# Fitting an antibody to a thioesterase superfamily protein

A lone tyrosine, the only aromatic residue of the site, sits among strands bearing leucines and charged side chains. It belongs to our target, a thioesterase superfamily protein from Betaproteobacteria.

Target sequence: MNTSQARIPTLRVRALPSSTNAYGQVQAGWLMGQIDMAGSMVAERLSKGPVTTVAVNAFQFAAPIQVGDTVSLYVDTLRVGQKSLTFKICVLAERLQGEEVLVTEVIVTFVAIDSNGKSRLLSKAD

The starting binder, an antibody Fv: VH: EVQLVQSGAEVKKPGESLKISCKGSGYKFTSYWIAWVRQMPGKGLEWMGMIFPSNSVKRYSPSFQGQVTISADKSITTAYLQWSSLKASDTAMYYCARMSVRGDPESLYWGQGTLVTVSS VL: DIVMTQTPLSSPVTLGQPASISCRSSQSLLIGIGENGVSWLQQRPGQPPRLLIYKGSNRASGVPDRFSGSGAGTDFTLKISRVEAEDVGVYYCMQMLLTPWTFGGGTKVEIK

The two are predicted to dock like this:
Amino acid sequence: MNTSQARIPTLRVRALPSSTNAYGQVQAGWLMGQIDMAGSMVAERLSKGPVTTVAVNAFQFAAPIQVGDTVSLYVDTLRVGQKSLTFKICVLAERLQGEEVLVTEVIVTFVAIDSNGKSRLLSKAD
Amino acid sequence: EVQLVQSGAEVKKPGESLKISCKGSGYKFTSYWIAWVRQMPGKGLEWMGMIFPSNSVKRYSPSFQGQVTISADKSITTAYLQWSSLKASDTAMYYCARMSVRGDPESLYWGQGTLVTVSS
Amino acid sequence: DIVMTQTPLSSPVTLGQPASISCRSSQSLLIGIGENGVSWLQQRPGQPPRLLIYKGSNRASGVPDRFSGSGAGTDFTLKISRVEAEDVGVYYCMQMLLTPWTFGGGTKVEIK
């Protein structure tokens, strides 16, 4: 009996036709939005408050996303600074036929902010 | 049952080429990293690199970049580690290991090892 | 590269007594609330490594409950509550959070 628990992705979403550009290609901007959402969800939990994205290392696609793919985003913490959080976000796409491909691995940095939008220490959530 | 079965022990001379294999079974081969790890006699473990077989995404340790080639043939669920010219210092036990990008607790499985001996 | 420093180098232990192995990383391995990106491996004589503990404190399938992992940040511990003869071997801490994967130098556990 397999009693192990598979890791649950931070975000799982299907790529739909509404996610495509005029040529039927799933937009990189759509994926960037998913990455930002997945990363910010984890960053908000860790910082116990609002965050803002301050850096995204360049996207490099190892494979395109296709309409109908189930896209899963896995967020791993790389660094917890005094005010910042850096993550590695792994993006997998499961094709309609069941094949999984590695779409990208991206490094994203968030900074915790206060109610005025200024950076704050992670220890001073408000 | 997840299995990683490696090719048999090799005895080689310096300068010869070698390609050792790691065949995965009992899981979806294309959905997991296959890593190669070296263990020199009496020493610890060293990560050499890994491959994601679905679309052949590769990562190499800087210490091994350009020294070996990692590849996979997903049609026979087999990963490979390859030298174009062996050195005596390549004498070691070589393990393959499987690891999920998904963080599956069962993801880290090891092959039985392939002993490579390089001597005149 | 993340350096993993493991102590002691050798841990001779009386059968039935506890053993404790320490691992220190050169940077934080915190990956979430209560989770750390450290794994522990067991290598019995003549055998490949075997996963014991992942994410700092989770036992892999089939690992006896006498094995436990603890620690946070940069300091981690593997404990064997009562050493049995089958526990003889070399134990490694490791991280797979960043490439290259890196391992501690190993701790040989043996029965005195």
């Amino acid at each position: 009996m397999n009693t192990s628990q598979a890791r649950i992705p931070t975000l799982r979403v299907r790529a739909l036709p509404s996610s495509t550009n005029a040529y039927g290609q799933v937009q990189a901007g759509w994926l960037m939005g998913q990455i930002d959402m997945a990363g910010s969800m984890v960053a908000e939990r860790l910082s116990k408050g609002p965050v803002t994205t301050v850096a995204v290392n360049a996207f490099q696609f190892a494979a395109p996303i296709q309409v109908g793919d189930t896209v899963s985003l896995y967020v791993d913490t790389l660094r917890v600074g005094q005010k910042s959080l850096t993550f590695k976000i792994c993006v997998l796409a499961e094709r309609l036929q069941g094949e999984e491909v590695l779409v990208t691995e991206v490094i994203v940095t968030f900074v915790a902010i206060d109610s005025n939008g200024k950076s704050r220490l992670l220890s001073k959530a408000d | 049952e997840v299995q990683l079965v490696q090719s048999g022990a090799e005895v080689k001379k310096p300068g010869e080429s070698l390609k050792i294999s790691c065949k995965g079974s009992g899981y979806k081969f294309t959905s997991y990293w296959i890593a190669w790890v070296r263990q020199m006699p009496g020493k610890g473990l060293e990560w050499m690199g890994m491959i994601f077989p679905s679309n052949s995404v590769k990562r190499y340790s800087p210490s091994f970049q350009g020294q070996v080639t990692i590849s996979a043939d997903k049609s026979i669920t087999t990963a490979y580690l390859q030298w174009s010219s062996l050195k005596a210092s390549d004498t070691a036990m070589y393990y393959c290991a499987r690891m999920s990008v998904r963080g599956d607790p069962e993801s880290l499985y090891w092959g039985q090892g392939t002993l490579v001996t390089v001597s005149s | 590269d993340i350096v993993m420093t493991q102590t002691p180098l050798s841990s001779p232990v009386t059968l039935g007594q506890p053993a404790s192995i320490s691992c220190r990383s050169s940077q934080s391995l915190l990956i979430g609330i209560g989770e750390n990106g450290v794994s522990w491996l067991q290598q019995r004589p003549g055998q490949p490594p075997r996963l014991l503990i992942y994410k700092g404190s989770n036992r892999a399938s089939g690992v006896p409950d006498r094995f436990s992992g603890s620690g946070a940040g940069t300091d981690f511990t593997l404990k064997i509550s009562r050493v049995e003869a089958e526990d003889v071997g070399v134990y490694y801490c490791m991280q797979m959070l960043l490439t290259p994967w890196t391992f501690g130098g190993g701790t040989k556990v043996e029965i005195k």

Every structure and outcome here is computed, and none has been tested in the laboratory. Binder residues carry H: or L: for the heavy or light chain, and target residues have no prefix. Numbering runs sequentially along each chain, following no antibody scheme. Each variant is built on, and compared with, the best design so far, called the template.

## L:G32->A

What does adding a methyl group to CDR-L1 with L:G32->A do? Predicted affinity is about the same, and the template stays. The glycine only grazes L46 and T77, and alanine still grazes T77, so little changes locally. Elsewhere, H:E106 stops resting on S4.

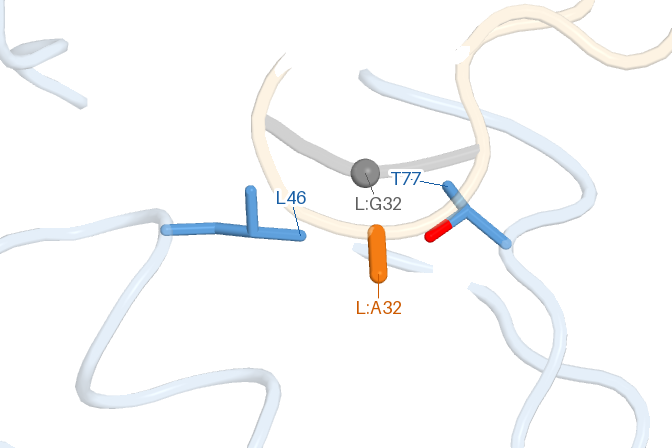
L:G32->A near L46 and T77, with the old side chain gray, the new one orange and target residues blue. Dashes in these pictures mark polar contacts in a single prediction; a bond that most other predictions lack is treated as absent in the text.

## H:S54->K and L:L98->I

How does H:S54->K in CDR-H2 fare alongside L:L98->I in CDR-L3? Predicted affinity is far lower. In the template, the serine hydrogen-bonds to E99 and the E100 backbone, while the leucine lies against L78. The variant cannot be placed reliably on the target, and this pairing does not reveal which mutation is responsible.

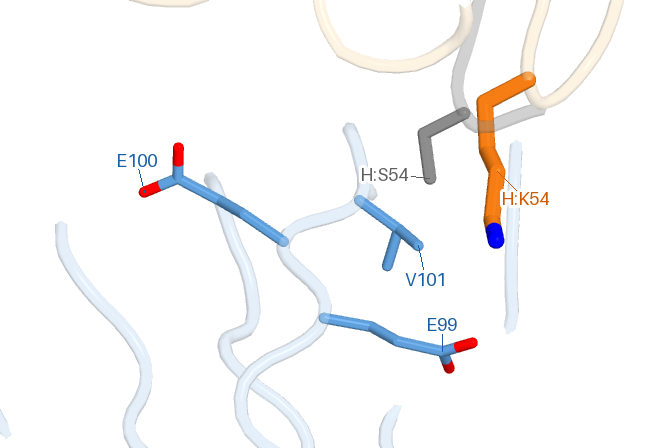
H:S54->K beside E99, E100 and V101.

## H:G103->D and L:L29->V

What follows from H:G103->D in CDR-H3 with L:L29->V in CDR-L1? The pair is predicted to boost binding greatly, and this variant becomes the template. The glycine brushes R7, whereas aspartate skims the stretch from S4 to R7. Neither residue at L:29 makes lasting contact.

The clearer gains are nearby: the backbones of H:V101 and H:R102 now hydrogen-bond to R7, and H:V101 meets Y74. Replacing a flexible glycine may settle the loop, although neither mutation is tested alone.

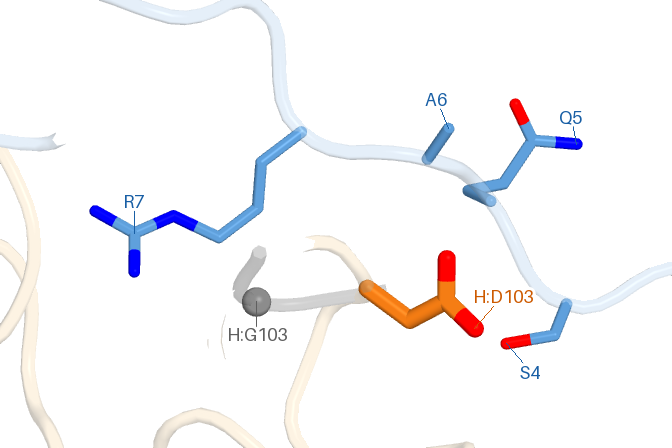
H:G103->D with S4, Q5, A6 and R7.

## H:D104->R and H:E106->H

What if CDR-H3 trades two acids through H:D104->R and H:E106->H? Predicted affinity drops. Histidine turns a glancing contact into a hydrogen bond with the Q5 backbone. Arginine forms a salt bridge with D76, but gives up the aspartate's backbone bond to Q5 and approaches the positive R7 and K88. H:V101 also loses its bond to R7. Repulsion and lost backbone bonds plausibly outweigh the gains.

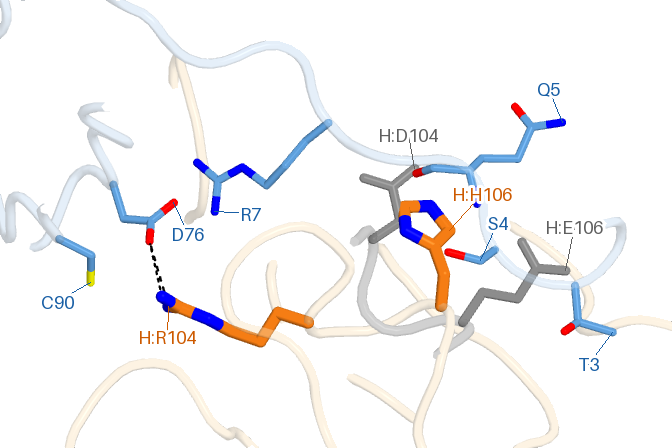
H:D104->R and H:E106->H among T3, S4, Q5, R7, D76 and C90.

## L:L30->F and L:I33->E

How does CDR-L1 take L:L30->F and L:I33->E? Together they are predicted to diminish binding. Phenylalanine leans on V80 where leucine leans on T77, and glutamate abandons the isoleucine's nonpolar contact with V42. L:I31 takes over at T77, but the L:G32 backbone loses its hydrogen bonds to D76 and T77, suggesting a costly shift of the loop.

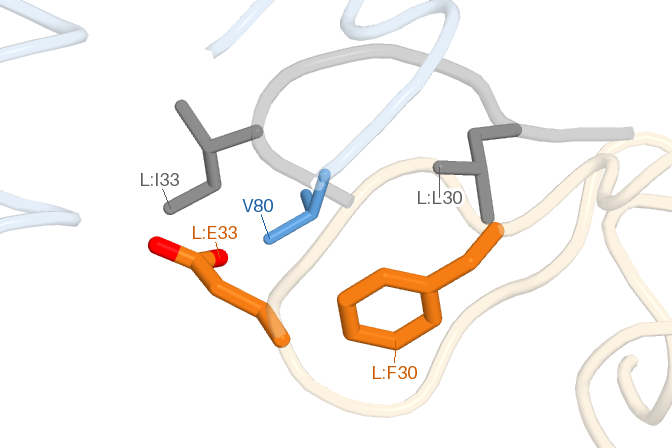
L:L30->F and L:I33->E with V80, the old binder overlaid on the new pose.

## H:S54->K

What does H:S54->K do by itself? Predicted affinity is far lower, so this mutation suffices for a large loss without L:L98->I. Serine nestles against E99 and V101 while hydrogen-bonding to the E100 backbone, and with lysine no dependable complex emerges. Despite the neighboring acids, the position probably has room only for a short side chain.

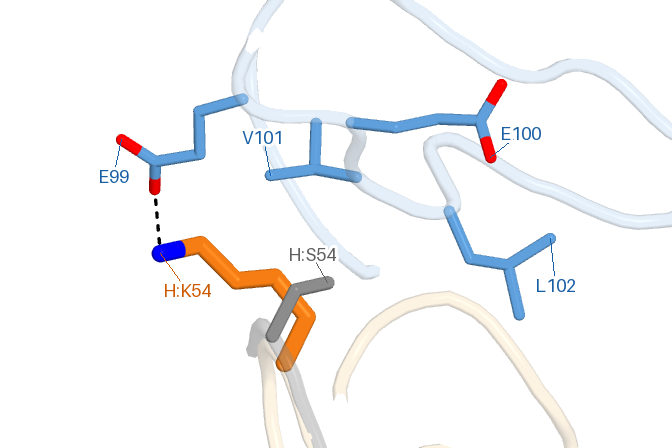
H:S54->K with E99, E100, V101 and L102.

## H:F52->L and H:R102->S

Where do the smaller side chains of H:F52->L in CDR-H2 and H:R102->S in CDR-H3 lead? They are predicted to diminish binding sharply. The template's phenylalanine covers the target's V101 and L102. Its arginine lies on Y74, pairs with E100 and bonds backbone to backbone with R7. The variant's placement is uncertain, and losing either side chain could be the cause.

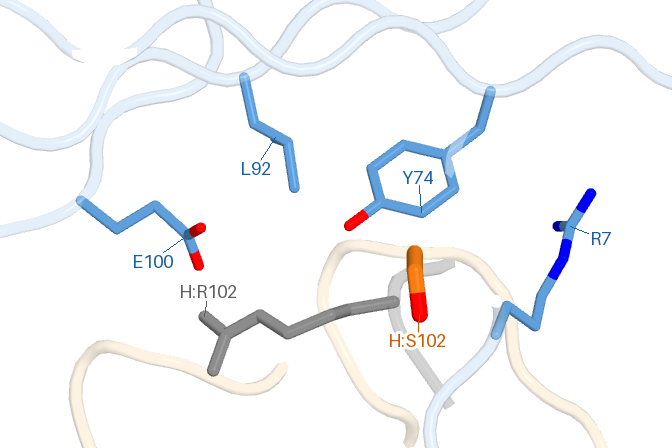
H:R102->S with R7, Y74, L92 and E100, the variant overlaid on the earlier pose.

## L:Q27->W

What comes of a large ring in CDR-L1, through L:Q27->W? Predicted affinity is lower. Glutamine hardly reaches L78, whereas tryptophan hydrogen-bonds to its backbone and presses against R79. Meanwhile, L:I33 moves from V42 to L46. These contacts look favorable and do not explain the loss.

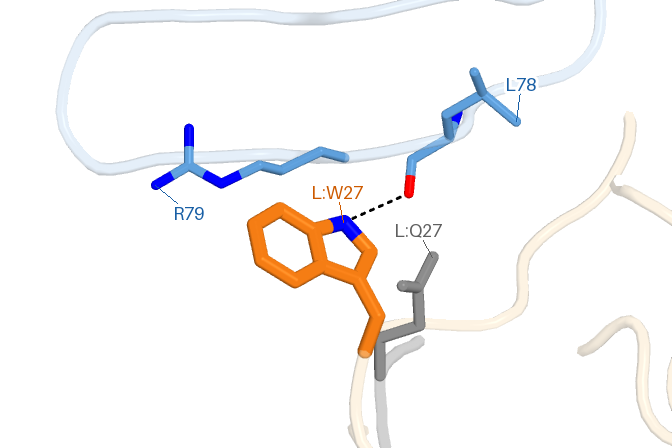
L:Q27->W beside L78 and R79.

## L:G34->P

How does the same loop respond to L:G34->P? The mutation is predicted to diminish binding. The glycine's faint contact with T77 disappears, as do the backbone bonds from L:G32 to D76 and T77. Proline restricts backbone angles and may prevent the loop shape those bonds need.

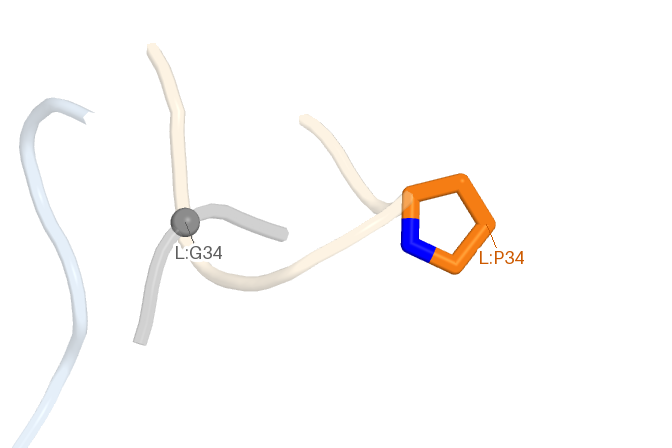
L:G34->P, the old binder overlaid on the new pose, with no target residue near enough to draw.

## H:V101->I and L:L30->A

What happens when H:V101->I enlarges a CDR-H3 residue and L:L30->A trims one in CDR-L1? The variant has lower predicted affinity. Isoleucine keeps the valine's contacts with R7, Y74, C90 and L92, while alanine only skims T77 to R79, leaving L:I31 to replace the leucine against T77. Backbone bonds vanish from H:D104 to Q5 and from L:G32 to D76 and T77, so either loop could contribute.

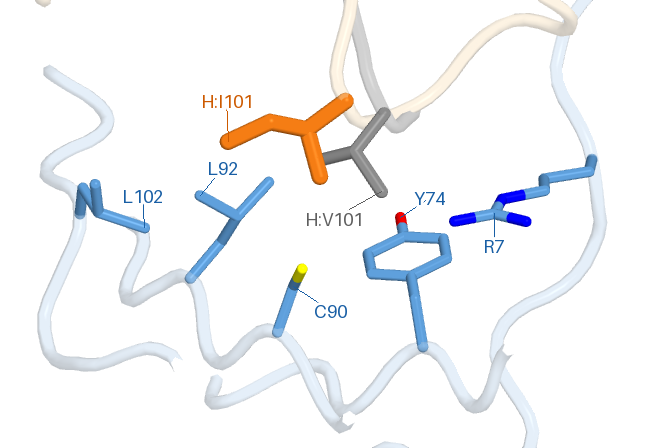
H:V101->I with R7, Y74, C90, L92 and L102.

## L:G32->F and L:L97->F

What about phenylalanines in CDR-L1 and CDR-L3, with L:G32->F and L:L97->F? Predicted affinity falls steeply. L:F32 exchanges the glycine's bonds to D76 and T77 for a light touch on T10, and L:I33 leaves V42. L:F97 retains the backbone bond to K88 but loses the leucine's fit against D76 and L78. Either ring may be too bulky.

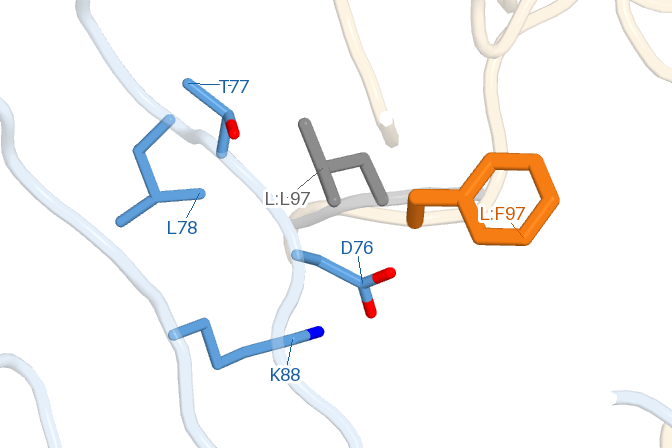
L:L97->F with D76, T77, L78 and K88.

## H:Y109->S and L:G32->V

How does H:Y109->S in CDR-H3 combine with L:G32->V in CDR-L1? The combination is predicted to diminish binding strongly. Serine loses the tyrosine's marginal contact with N2, and valine loses the glycine's bonds to D76 and T77. L:I33 again leaves V42, and H:R102 nears the positive R12. Since alanine is tolerated on the earlier template, L:32 may have a size limit, though neither larger residue is tested alone.

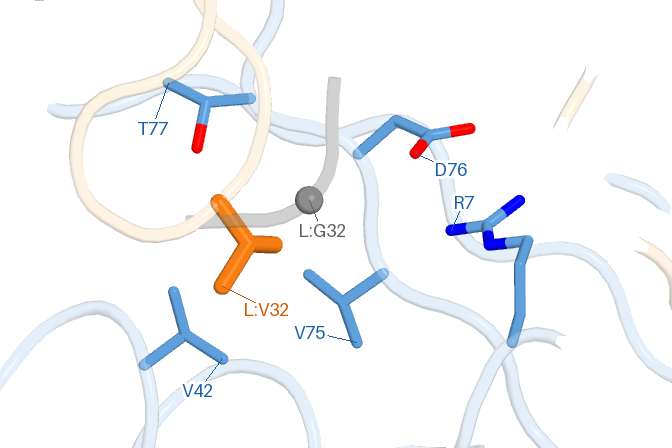
L:G32->V with R7, V42, V75, D76 and T77.

## H:K28->N, H:D103->W and H:E106->L

What results from H:K28->N in CDR-H1 plus H:D103->W and H:E106->L in CDR-H3? Predicted affinity goes down. Asparagine loses the lysine's bond to the G98 backbone, tryptophan merely brushes R7 and D76, and leucine loses the glutamate's light contact with T3 to Q5. H:R102 gains hydrogen bonds to R7 and Y74, but H:V101 loses its hold on both. The new hydrophobic side chains apparently find nowhere to bury themselves.

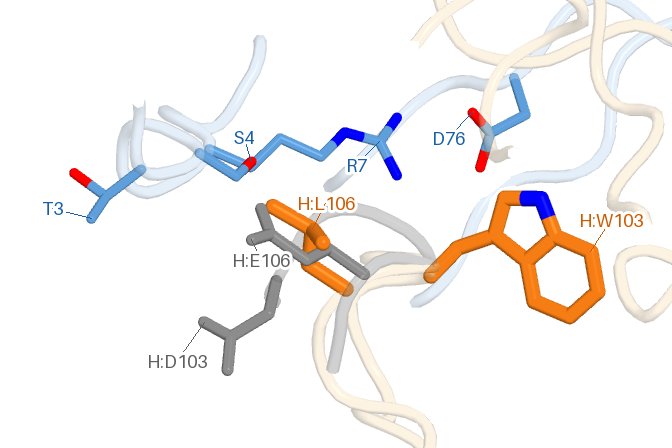
H:D103->W and H:E106->L with T3, S4, R7 and D76, the old binder overlaid on the new pose.

## H:R102->W

What does exchanging charge for an aromatic ring with H:R102->W do in CDR-H3? Predicted affinity is much lower. Arginine engages R7, Y74 and E100, whereas the tryptophan variant finds no trustworthy binding mode. A ring could lie against Y74 but cannot form the E100 salt bridge, which suggests that arginine's charge and shape both matter.

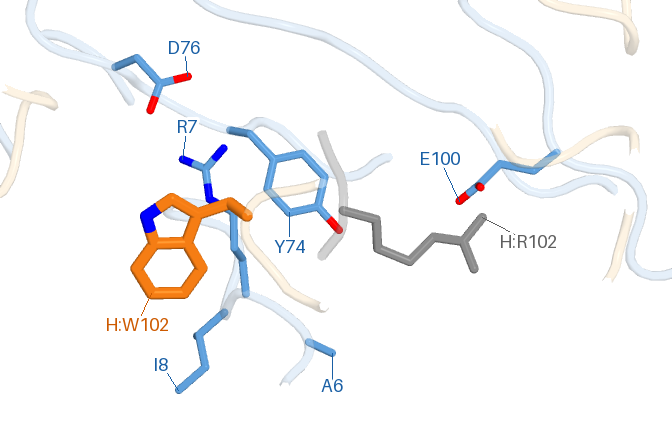
H:R102->W with A6, R7, I8, Y74, D76 and E100, the variant overlaid on the earlier pose.

## H:N55->F

How does CDR-H2 respond to H:N55->F? This mutation is predicted to diminish binding severely. Asparagine rests on the target's V101 and hydrogen-bonds to the L102 backbone. The variant yields no reliable complex, perhaps because phenylalanine is larger and has no polar group to offer that backbone.

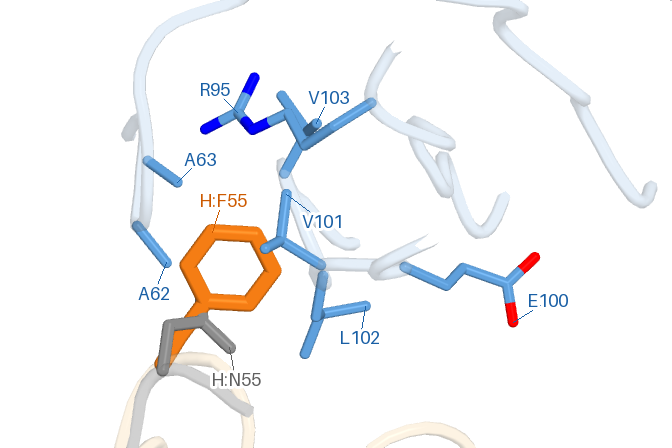
H:N55->F with A62, A63, R95 and E100 to V103, the variant overlaid on the earlier pose.

## H:F29->K

What if H:F29->K puts a charge into CDR-H1? Predicted affinity is higher, making this the new template. Phenylalanine has no stable target contact, but lysine forms salt bridges with E94 and E100, and H:T30 and H:S31 gain hydrogen bonds to E100. This fit to the acidic patch seems to outweigh the lost links from H:K28 to G98, H:S54 to V101 and framework H:K74 to E99.

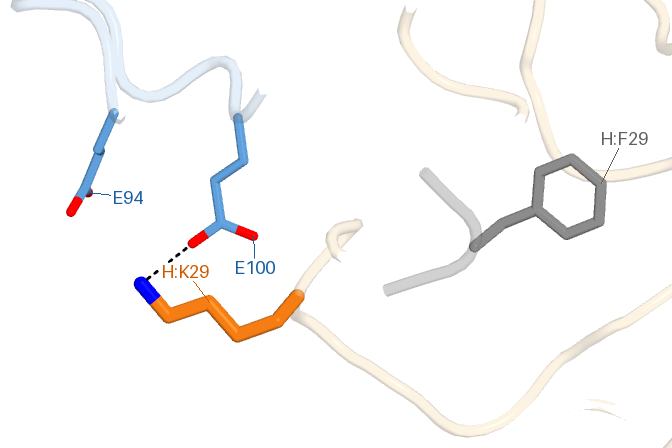
H:F29->K with E94 and E100, the old binder overlaid on the new pose.

## H:S31->A, H:D104->E and L:I31->E

How do H:S31->A in CDR-H1, H:D104->E in CDR-H3 and L:I31->E in CDR-L1 fare together? They are predicted to boost binding and are carried forward. Alanine gives up the serine's side-chain bond to E100, keeps the backbone bond and settles against L92 and E100. The longer H:E104 retains its backbone bond to Q5 and now lies along Q5 and R7.

H:T30 adds a bond to E100 and H:K74 regains E99, while H:K29 loses its E100 salt bridge. L:E31 turns a slight contact into an approach to the like-charged D76, so it may be a cost that the other mutations cover.

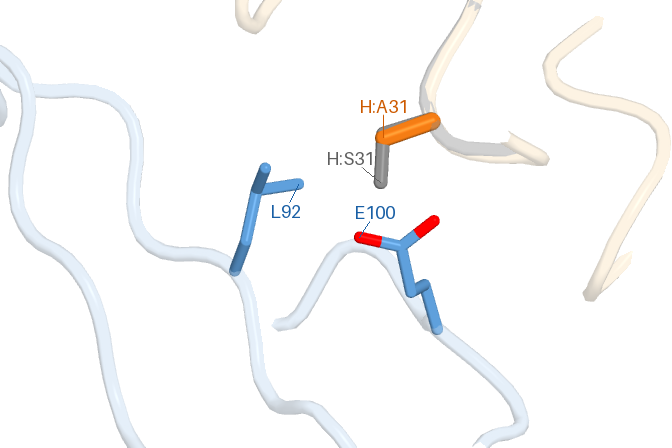
H:S31->A beside L92 and E100.

## What the target asks of a binder

The best design carries H:F29->K, H:S31->A, H:G103->D, H:D104->E, L:L29->V and L:I31->E. Its predicted affinity is far higher than the starting design's, and its interface is modelled with confidence.

Final sequence: VH: EVQLVQSGAEVKKPGESLKISCKGSGYKKTAYWIAWVRQMPGKGLEWMGMIFPSNSVKRYSPSFQGQVTISADKSITTAYLQWSSLKASDTAMYYCARMSVRDEPESLYWGQGTLVTVSS VL: DIVMTQTPLSSPVTLGQPASISCRSSQSVLEGIGENGVSWLQQRPGQPPRLLIYKGSNRASGVPDRFSGSGAGTDFTLKISRVEAEDVGVYYCMQMLLTPWTFGGGTKVEIK

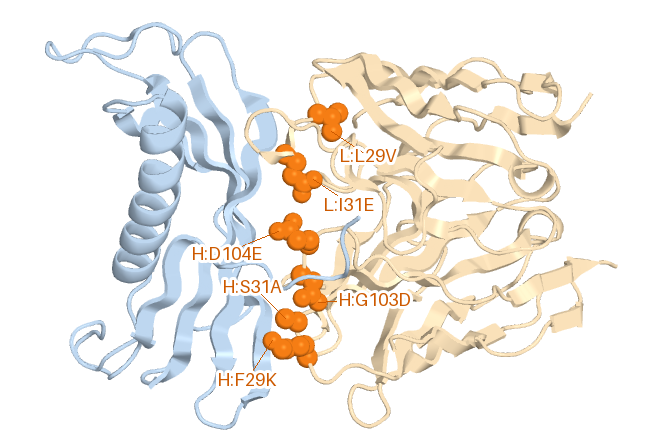
The whole final complex, with the target pale blue, the binder pale orange and side chains that differ from the start as orange spheres.

The predictions favor a heavy chain that grips the strand from E99 to L102. Short polar side chains at H:S54 and H:N55 bond to its backbone, while hydrophobic H:W33, H:F52 and H:V57 cover L102. H:V101 supplies a nonpolar surface for Y74 and L92, and H:R102 links Y74, E100 and the R7 backbone.

Around this core, they favor H:R59 opposite E105, H:K74 opposite E99, and small residues at H:30 and H:31 beside E100. Lysine is preferred to phenylalanine at H:29, although its salt bridges do not persist in the final interface. Acids at H:103, H:104 and H:106 appear to suit the segment from S4 to R7, and leucines at L:97 and L:98 suit L78.

The predictions argue against lysine at H:54, aromatic rings at H:55, H:102 or L:27, proline at L:34 and, less certainly, bulk at L:32. On this surface, they tend to favor preserving backbone hydrogen bonds over adding larger side chains.